# Mutations in a nanobody designed against a Streptomyces phosphopantetheine-binding protein

Target, a phosphopantetheine-binding protein from Streptomyces: MRNGGSLSRAQFERVFHRLLTAALAAQDVPEDGTTLADAGLDSFRTLALMMDMEEEFNFLWPATTMANATRSLSVTRLREEVWDLLERGES

Starting nanobody (both chains numbered sequentially): QVQLVESGGGLAKPGGSLRLSCVATGTISNIILMGWYRQAPGKDRELVAEIFFDGSTFYADSVKGRFTISRDDAKNAVYLQMSDLKSEDTAVYYCNIISRYYEGGRRRLAQYWGQGTRVTVSS

The two are predicted to dock like this:
Amino acid sequence: MRNGGSLSRAQFERVFHRLLTAALAAQDVPEDGTTLADAGLDSFRTLALMMDMEEEFNFLWPATTMANATRSLSVTRLREEVWDLLERGES
Amino acid sequence: QVQLVESGGGLAKPGGSLRLSCVATGTISNIILMGWYRQAPGKDRELVAEIFFDGSTFYADSVKGRFTISRDDAKNAVYLQMSDLKSEDTAVYYCNIISRYYEGGRRRLAQYWGQGTRVTVSS
Repeated sequence: MRNGGSLSRAQFERVFHRLLTAALAAQDVPEDGTTLADAGLDSFRTLALMMDMEEEFNFLWPATTMANATRSLSVTRLREEVWDLLERGES
Repeated sequence: QVQLVESGGGLAKPGGSLRLSCVATGTISNIILMGWYRQAPGKDRELVAEIFFDGSTFYADSVKGRFTISRDDAKNAVYLQMSDLKSEDTAVYYCNIISRYYEGGRRRLAQYWGQGTRVTVSS
């Protein structure tokens, strides 16, 4: 499934949420509208999470997305941006 | 070994101005984010402003329009121009730098903090 092909949405969500909860050191996934900052991530931990996602899913963040993430990026927006990048990376 | 050296703090009157400087000494590469935090007595440390490598900035609501952050990558320096100072701005201000480096083929982050510079605003 992974090599030469796309992850399913369900597989993606399991991995995404595992990385997110590890970064938050929490058992629960934050509510979808919650920003990373409101969920308790400072700038350092937010950047670390984004780099973990680059490694896990094998892509690179656009610089503008990295600049926005530390202040206003919600869990929902982050999840969909990673998914969108994975879909576009197939091209 | 990296050291962050802050300067520019001190005593100011309400409505006054101060300029904080922070210069990194030693070898530091690929600075992604530079910023200023502050901590008033009895309160938690809070973000004041930060600036990314692409020049984009963020300011806490309490300082928007009064403070300006800037960086000089040639000197590995970050500055905070503080104008229209208020008593609520009284705090110890800390410089923060986040850099990226490679270790064993993996990307890693390093975070550095200054020792702090005191700003006191009083009549």

All structures and outcomes were predicted by a model rather than measured, and real binding may differ.

Variant 1. Carrying valine in place of Phe58 and proline in place of Arg106, the binder was predicted to bind far worse than the starting design, which remained the reference. Phe58 had rested against target Arg71, and Arg106 had formed a salt bridge with target Glu55. The variant could not be placed reliably on the target, and neither mutation could be blamed alone.

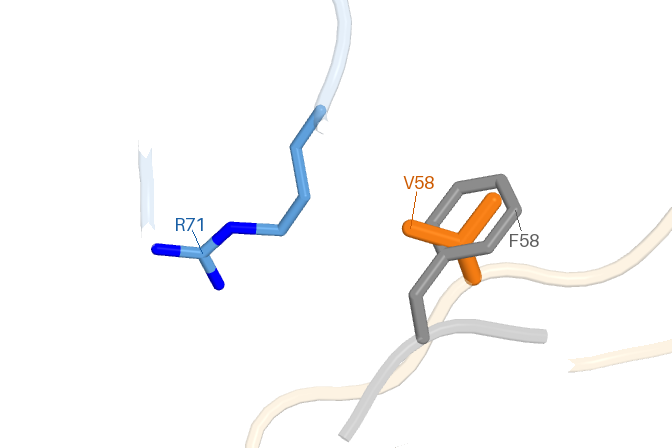
Valine (new, orange) in place of Phe58 (old, gray), with target Arg71 (blue). Throughout, dashed lines are the polar contacts of just the one model drawn; the discussion ignores those that don't recur across predictions.

Variant 2. With asparagine in place of Phe52 and alanine in place of Asp54, the binder was predicted to grip the target better and became the reference. In CDR2, Phe52 had lain against target Leu47, Met66, Ala67 and Thr70. Asn52 still touched Ala67 and hydrogen-bonded to its backbone and to target Asn68. Asp54 had only grazed the target, and Ala54 made no lasting contact. Either the new hydrogen bonds or removal of the charge may have helped.

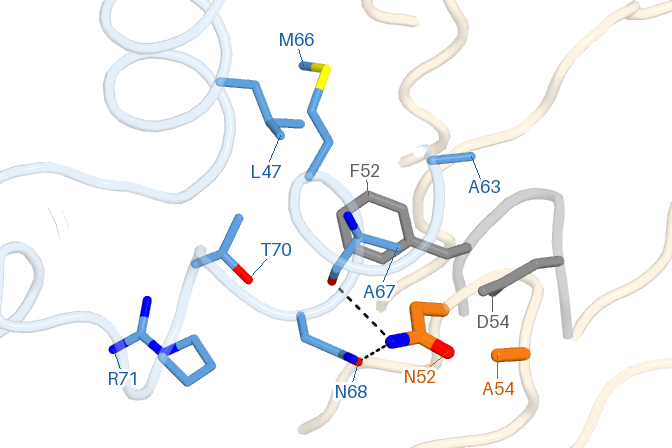
Asparagine and alanine in place of Phe52 and Asp54, with target Met66, Ala67 and Asn68.

Variant 3. Valine in place of Ile98 and tryptophan in place of Gln111 gave a large predicted loss of affinity. In CDR3, Ile98 had contacted the helical target residues Ser43, Phe44 and Leu47, and Gln111 had also met Phe44. No dependable complex emerged. A gap left by valine or crowding by tryptophan could have been responsible.

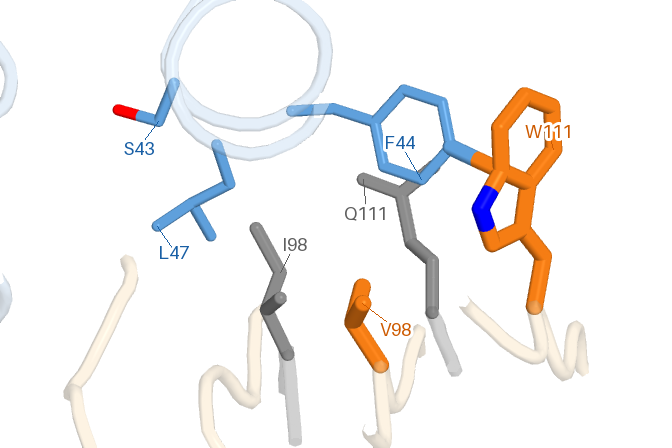
Valine and tryptophan in place of Ile98 and Gln111, with target Ser43, Phe44 and Leu47.

Variant 4. For the variant with asparagine in place of Leu109, modelled binding was far worse. This CDR3 leucine had covered a hydrophobic patch of target Phe44, Leu47, Ala48 and Met51. The variant's position was uncertain, but a polar amide would probably have shed water there without finding hydrogen-bond partners.

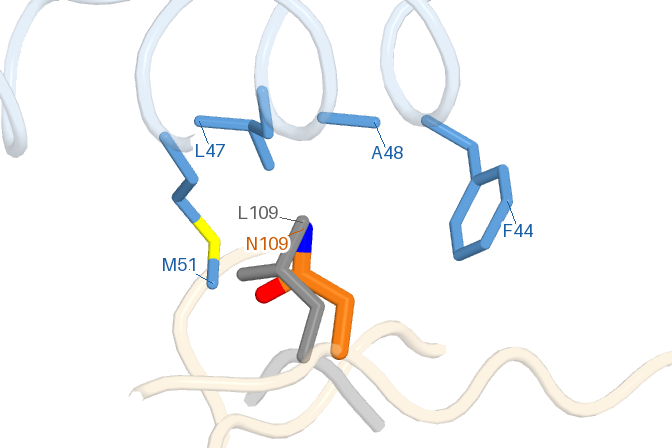
Asparagine in place of Leu109, with target Phe44, Leu47, Ala48 and Met51.

Variant 5. Leucine in place of Ile32 seemed to leave predicted affinity about where it was, and was not retained. This CDR1 position kept its contact with target Leu47 but lost target Ala67. Elsewhere, added packing by binder Leu33 and Phe53 may have offset lost hydrogen bonds to target Asn68 and Thr70.

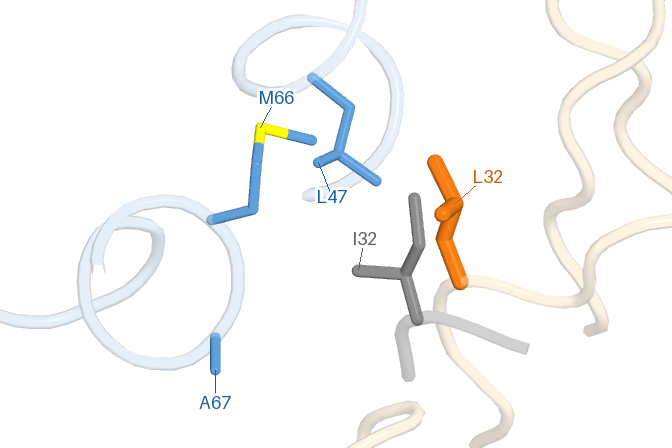
Leucine in place of Ile32, with target Leu47, Met66 and Ala67.

Variant 6. Phenylalanine in place of Asn52 and asparagine in place of Phe58 made computed binding much worse. The restored Phe52 touched target Ala67, Asn68 and Thr70 but lacked the asparagine's hydrogen bonds. Asn58 only brushed target Arg71, which also lost contact with binder Leu47 and Glu50. Both mutations may have contributed.

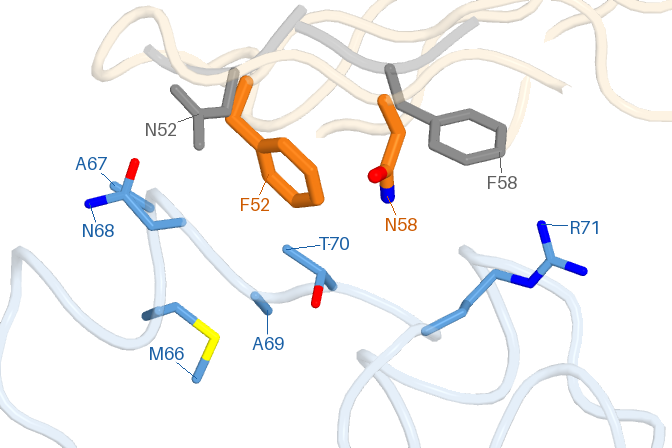
Phenylalanine and asparagine in place of Asn52 and Phe58, with target Ala67, Asn68, Thr70 and Arg71.

Variant 7. Carrying glutamate in place of Phe58 and arginine in place of Ile98, the binder was severely impaired in predicted binding. No reliable arrangement was found. Arginine would have brought a charge against the nonpolar target Phe44 and Leu47, and any attraction between Glu58 and target Arg71 did not rescue the pair.

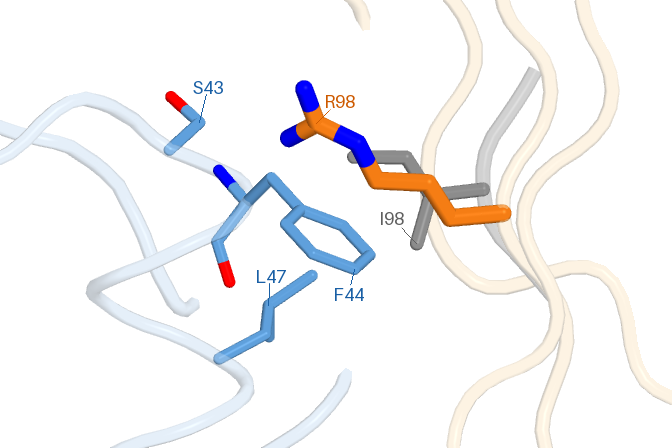
Arginine in place of Ile98, with target Ser43, Phe44 and Leu47.

Variant 8. With valine in place of Leu109, the binder was expected to hold the target more tightly and became the reference. Valine kept target Phe44, Leu47 and Ala48 but no longer reached Met51. Elsewhere, binder Phe53 gained contact with target Met66, while binder Glu50 let go of target Thr70 and Arg71. A smaller, still hydrophobic side chain may have seated better on the helix.

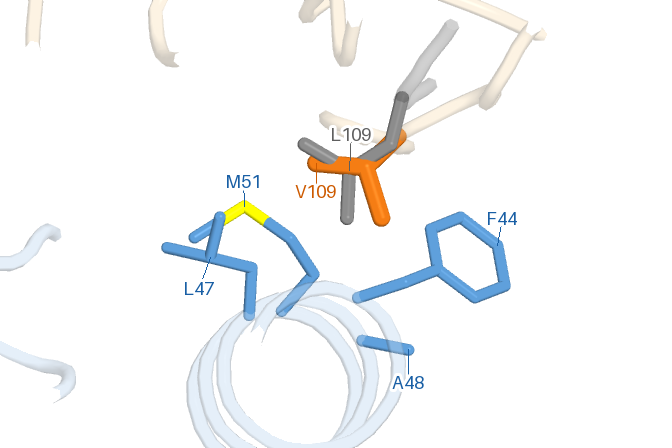
Valine in place of Leu109, with target Phe44, Leu47, Ala48 and Met51.

Variant 9. For arginine in place of Phe53, the predicted outcome was a large loss of affinity. The CDR2 ring had rested on target Met66 and Ala67. Arg53 made a backbone hydrogen bond with Ala67 but left Met66, and binder Phe58 lost target Arg71. New polar bonds along the loop apparently could not replace the aromatic packing.

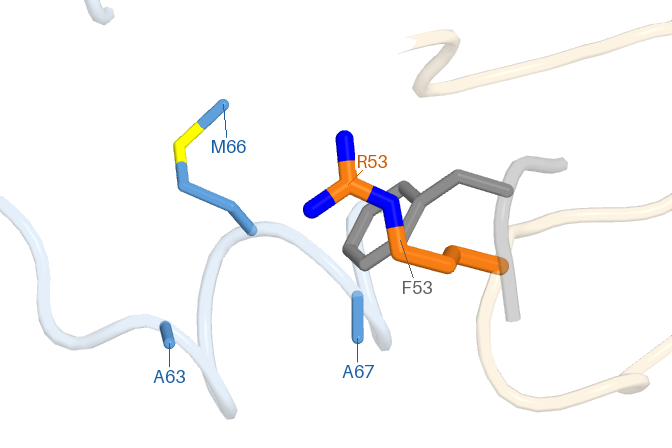
Arginine in place of Phe53, with target Ala63, Met66 and Ala67.

Variant 10. For the variant with lysine in place of Arg107, the modelled interface bound far worse. This CDR3 position kept its salt bridge with target Glu54 and added a backbone hydrogen bond to target Glu55, but lost target Leu60. Positive charge was thus insufficient, and the Leu60 contact may have mattered more.

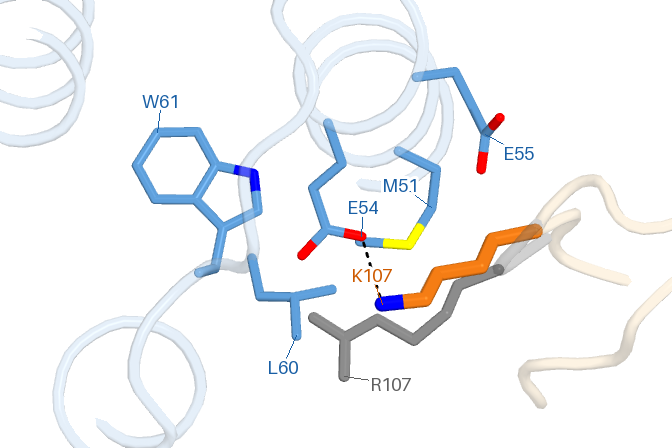
Lysine in place of Arg107, with target Glu54, Glu55 and Leu60.

Variant 11. Tyrosine in place of Val109 appeared to leave computed affinity much lower. No trustworthy complex was obtained. The target patch of Phe44, Leu47 and Ala48 had accepted leucine and favored valine, so a large ring with a hydroxyl was probably too bulky.

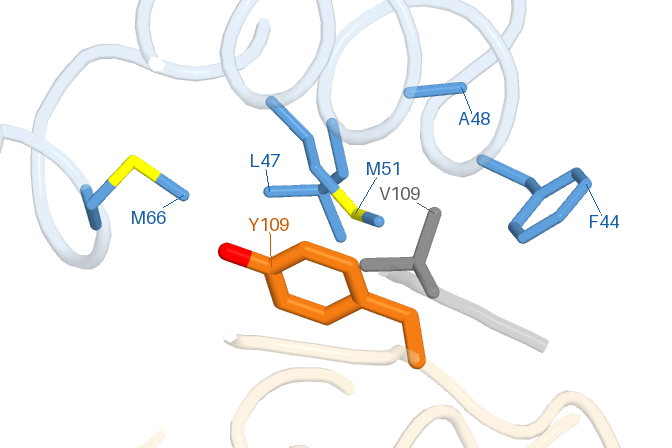
Tyrosine in place of Val109, with target Phe44, Leu47, Ala48 and Met51.

Variant 12. Glycine in place of Ala54 and isoleucine in place of Arg107 made predicted binding far worse. In the reference, Ala54 touched target Ala67, and Arg107 spanned target Glu54 and Leu60. The variant had no well-defined placement. Glycine may have loosened CDR2, or isoleucine may have lacked reach.

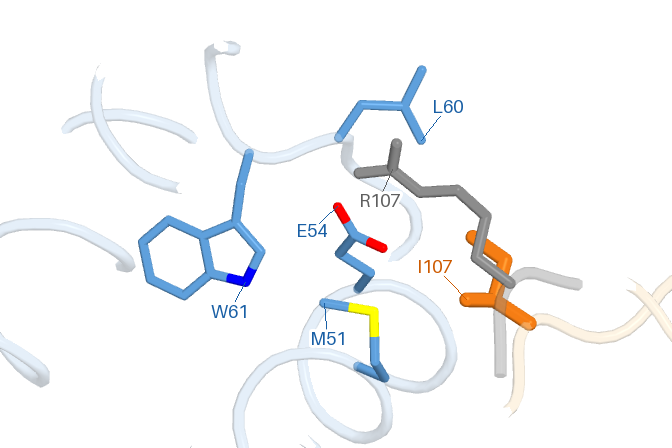
Isoleucine in place of Arg107, with target Met51, Glu54 and Leu60.

Variant 13. Carrying valine in place of Arg107, the binder was greatly impaired in modelled binding relative to the reference. Valine lay against target Met51 and engaged neither Glu54 nor Leu60. Hydrophobicity in so short a side chain was apparently not enough here.

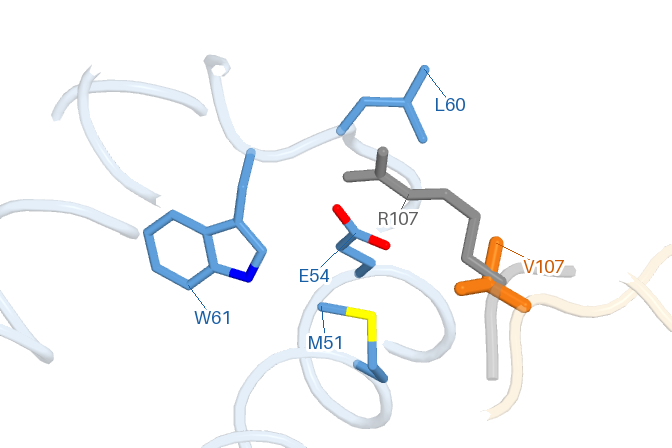
Valine in place of Arg107, with target Met51, Glu54 and Leu60.

Variant 14. With lysine in place of Arg106, the binder was predicted to grip about the same, and the reference stood. This CDR3 lysine preserved the contact with target Glu55 and added a salt bridge to it. Such ion pairs often yield little net benefit, because water competes for both charges.

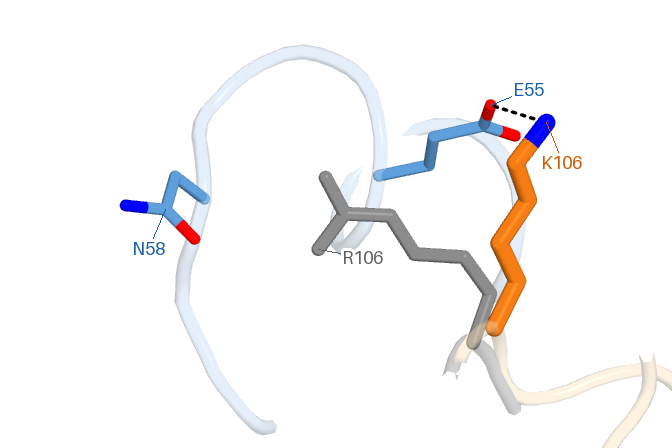
Lysine in place of Arg106, with target Glu55 and Asn58.

Variant 15. Histidine in place of Arg106 and asparagine in place of Gln111 brought a large predicted loss of affinity. His106 still touched target Glu55 and hydrogen-bonded to it, while Asn111 still met target Phe44. The contacts did not explain the loss, and neither mutation was tested alone.

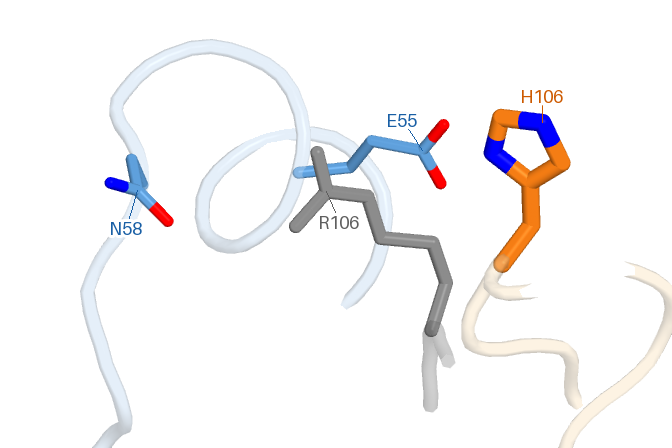
Histidine in place of Arg106, with target Glu55 and Asn58.

Variant 16. For the variant with methionine in place of Ile98, computed binding was far weaker. Methionine reached the same target residues, Ser43, Phe44 and Leu47, but binder Val109 lost target Ala48. The longer, more flexible chain may have fitted less snugly than branched isoleucine, although the contacts changed little.

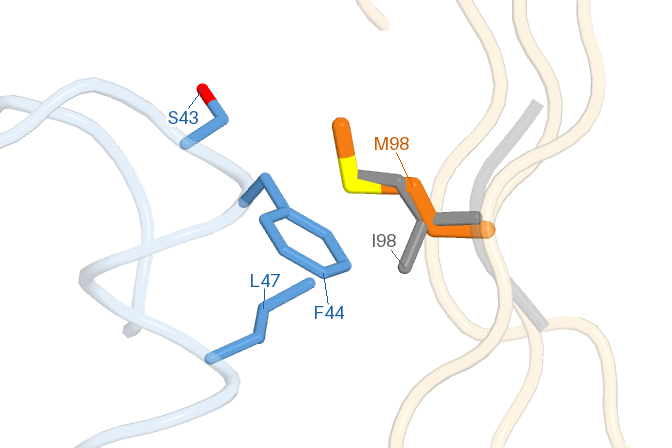
Methionine in place of Ile98, with target Ser43, Phe44 and Leu47.

Variant 17. Tryptophan in place of Ile32 and serine in place of Asn52 seemed to leave predicted affinity far lower. Ile32 had touched target Leu47, and Asn52 had bonded to the backbone of target Ala67. The new complex was too uncertain to interpret, but tryptophan may have been too large or serine too short.

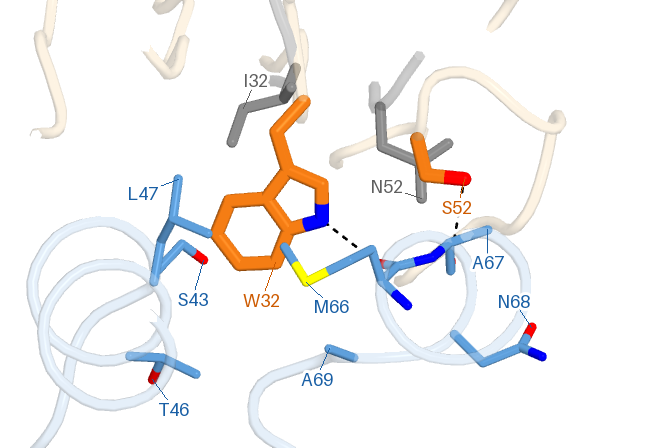
Tryptophan and serine in place of Ile32 and Asn52, with target Leu47, Ala67 and Asn68.

Variant 18. Proline in place of Ile32 made modelled binding much worse. Proline scarcely reached target Leu47, and binder Arg107 lost target Leu60. Since leucine had been tolerated here, the cause was plausibly reduced nonpolar contact or proline's constraint on the CDR1 backbone.

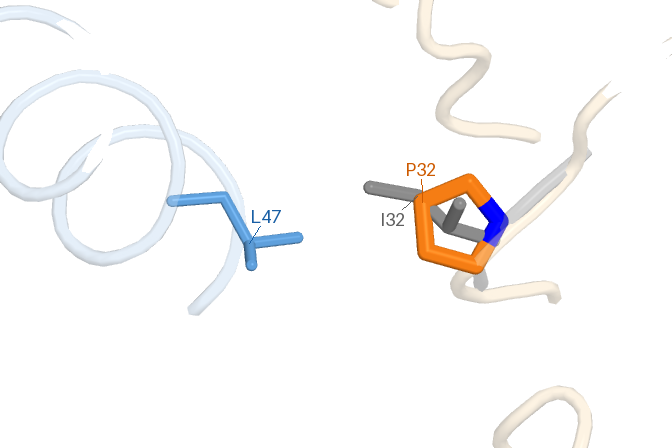
Proline in place of Ile32, with target Leu47.

Variant 19. Carrying tyrosine in place of Arg107, the binder was improved in predicted binding and became the reference. Tyrosine gave up the salt bridge with target Glu54 but stayed against target Leu60, and binder Arg106 gained a salt bridge with target Asp52. Together with the lysine and valine results, this suggested that reaching Leu60 mattered more than charge at position 107.

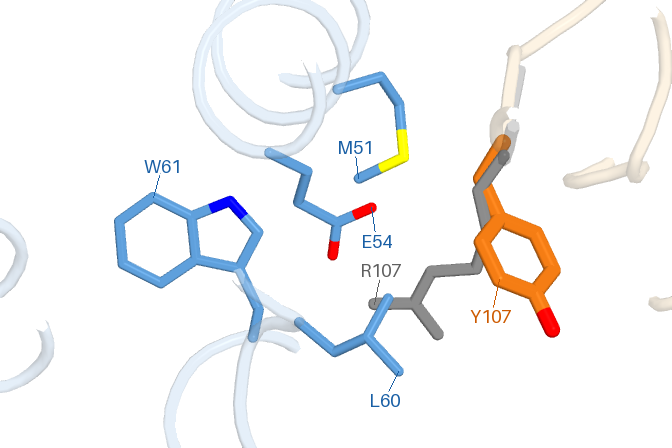
Tyrosine in place of Arg107, with target Met51, Glu54 and Leu60.

Variant 19 was the best design overall, with a confidently modelled interface and far better predicted binding than the starting nanobody. It carried asparagine in place of Phe52, alanine in place of Asp54, tyrosine in place of Arg107 and valine in place of Leu109.

Final sequence: QVQLVESGGGLAKPGGSLRLSCVATGTISNIILMGWYRQAPGKDRELVAEINFAGSTFYADSVKGRFTISRDDAKNAVYLQMSDLKSEDTAVYYCNIISRYYEGGRYRVAQYWGQGTRVTVSS

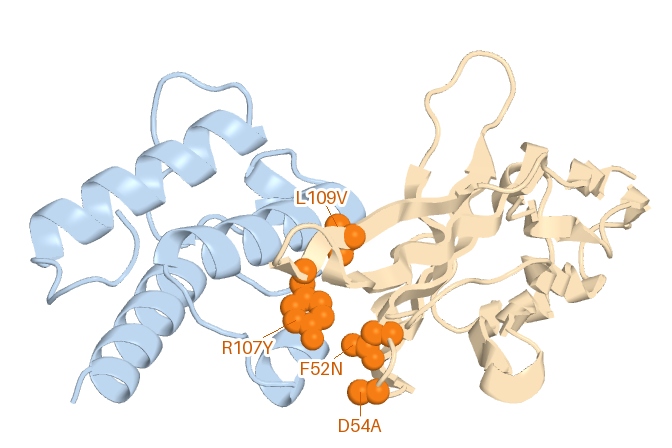
The final complex, with the target pale blue, the binder pale orange and the mutated side chains as orange spheres.

The predictions favored compact aliphatic side chains against the target helix bearing Phe44, Leu47 and Ala48: isoleucine at binder position 98, valine at 109, and isoleucine or leucine at 32, with Gln111 alongside. In CDR2 they favored Asn52, bonded to the backbone of target Ala67, together with a small Ala54. Phenylalanine was preferred at 53 against target Met66, and probably at 58 against target Arg71, although position 58 was changed only in pairs. Position 107 was best served by a long or aromatic side chain reaching target Leu60, while binder Arg100 and Arg106 met the acidic target residues Asp52, Glu54 and Glu55, with lysine tolerated at 106. The predictions disfavored polar or bulky residues at 109, methionine at 98, proline at 32, arginine at 53, and side chains at 107 that missed Leu60, even when they kept the positive charge.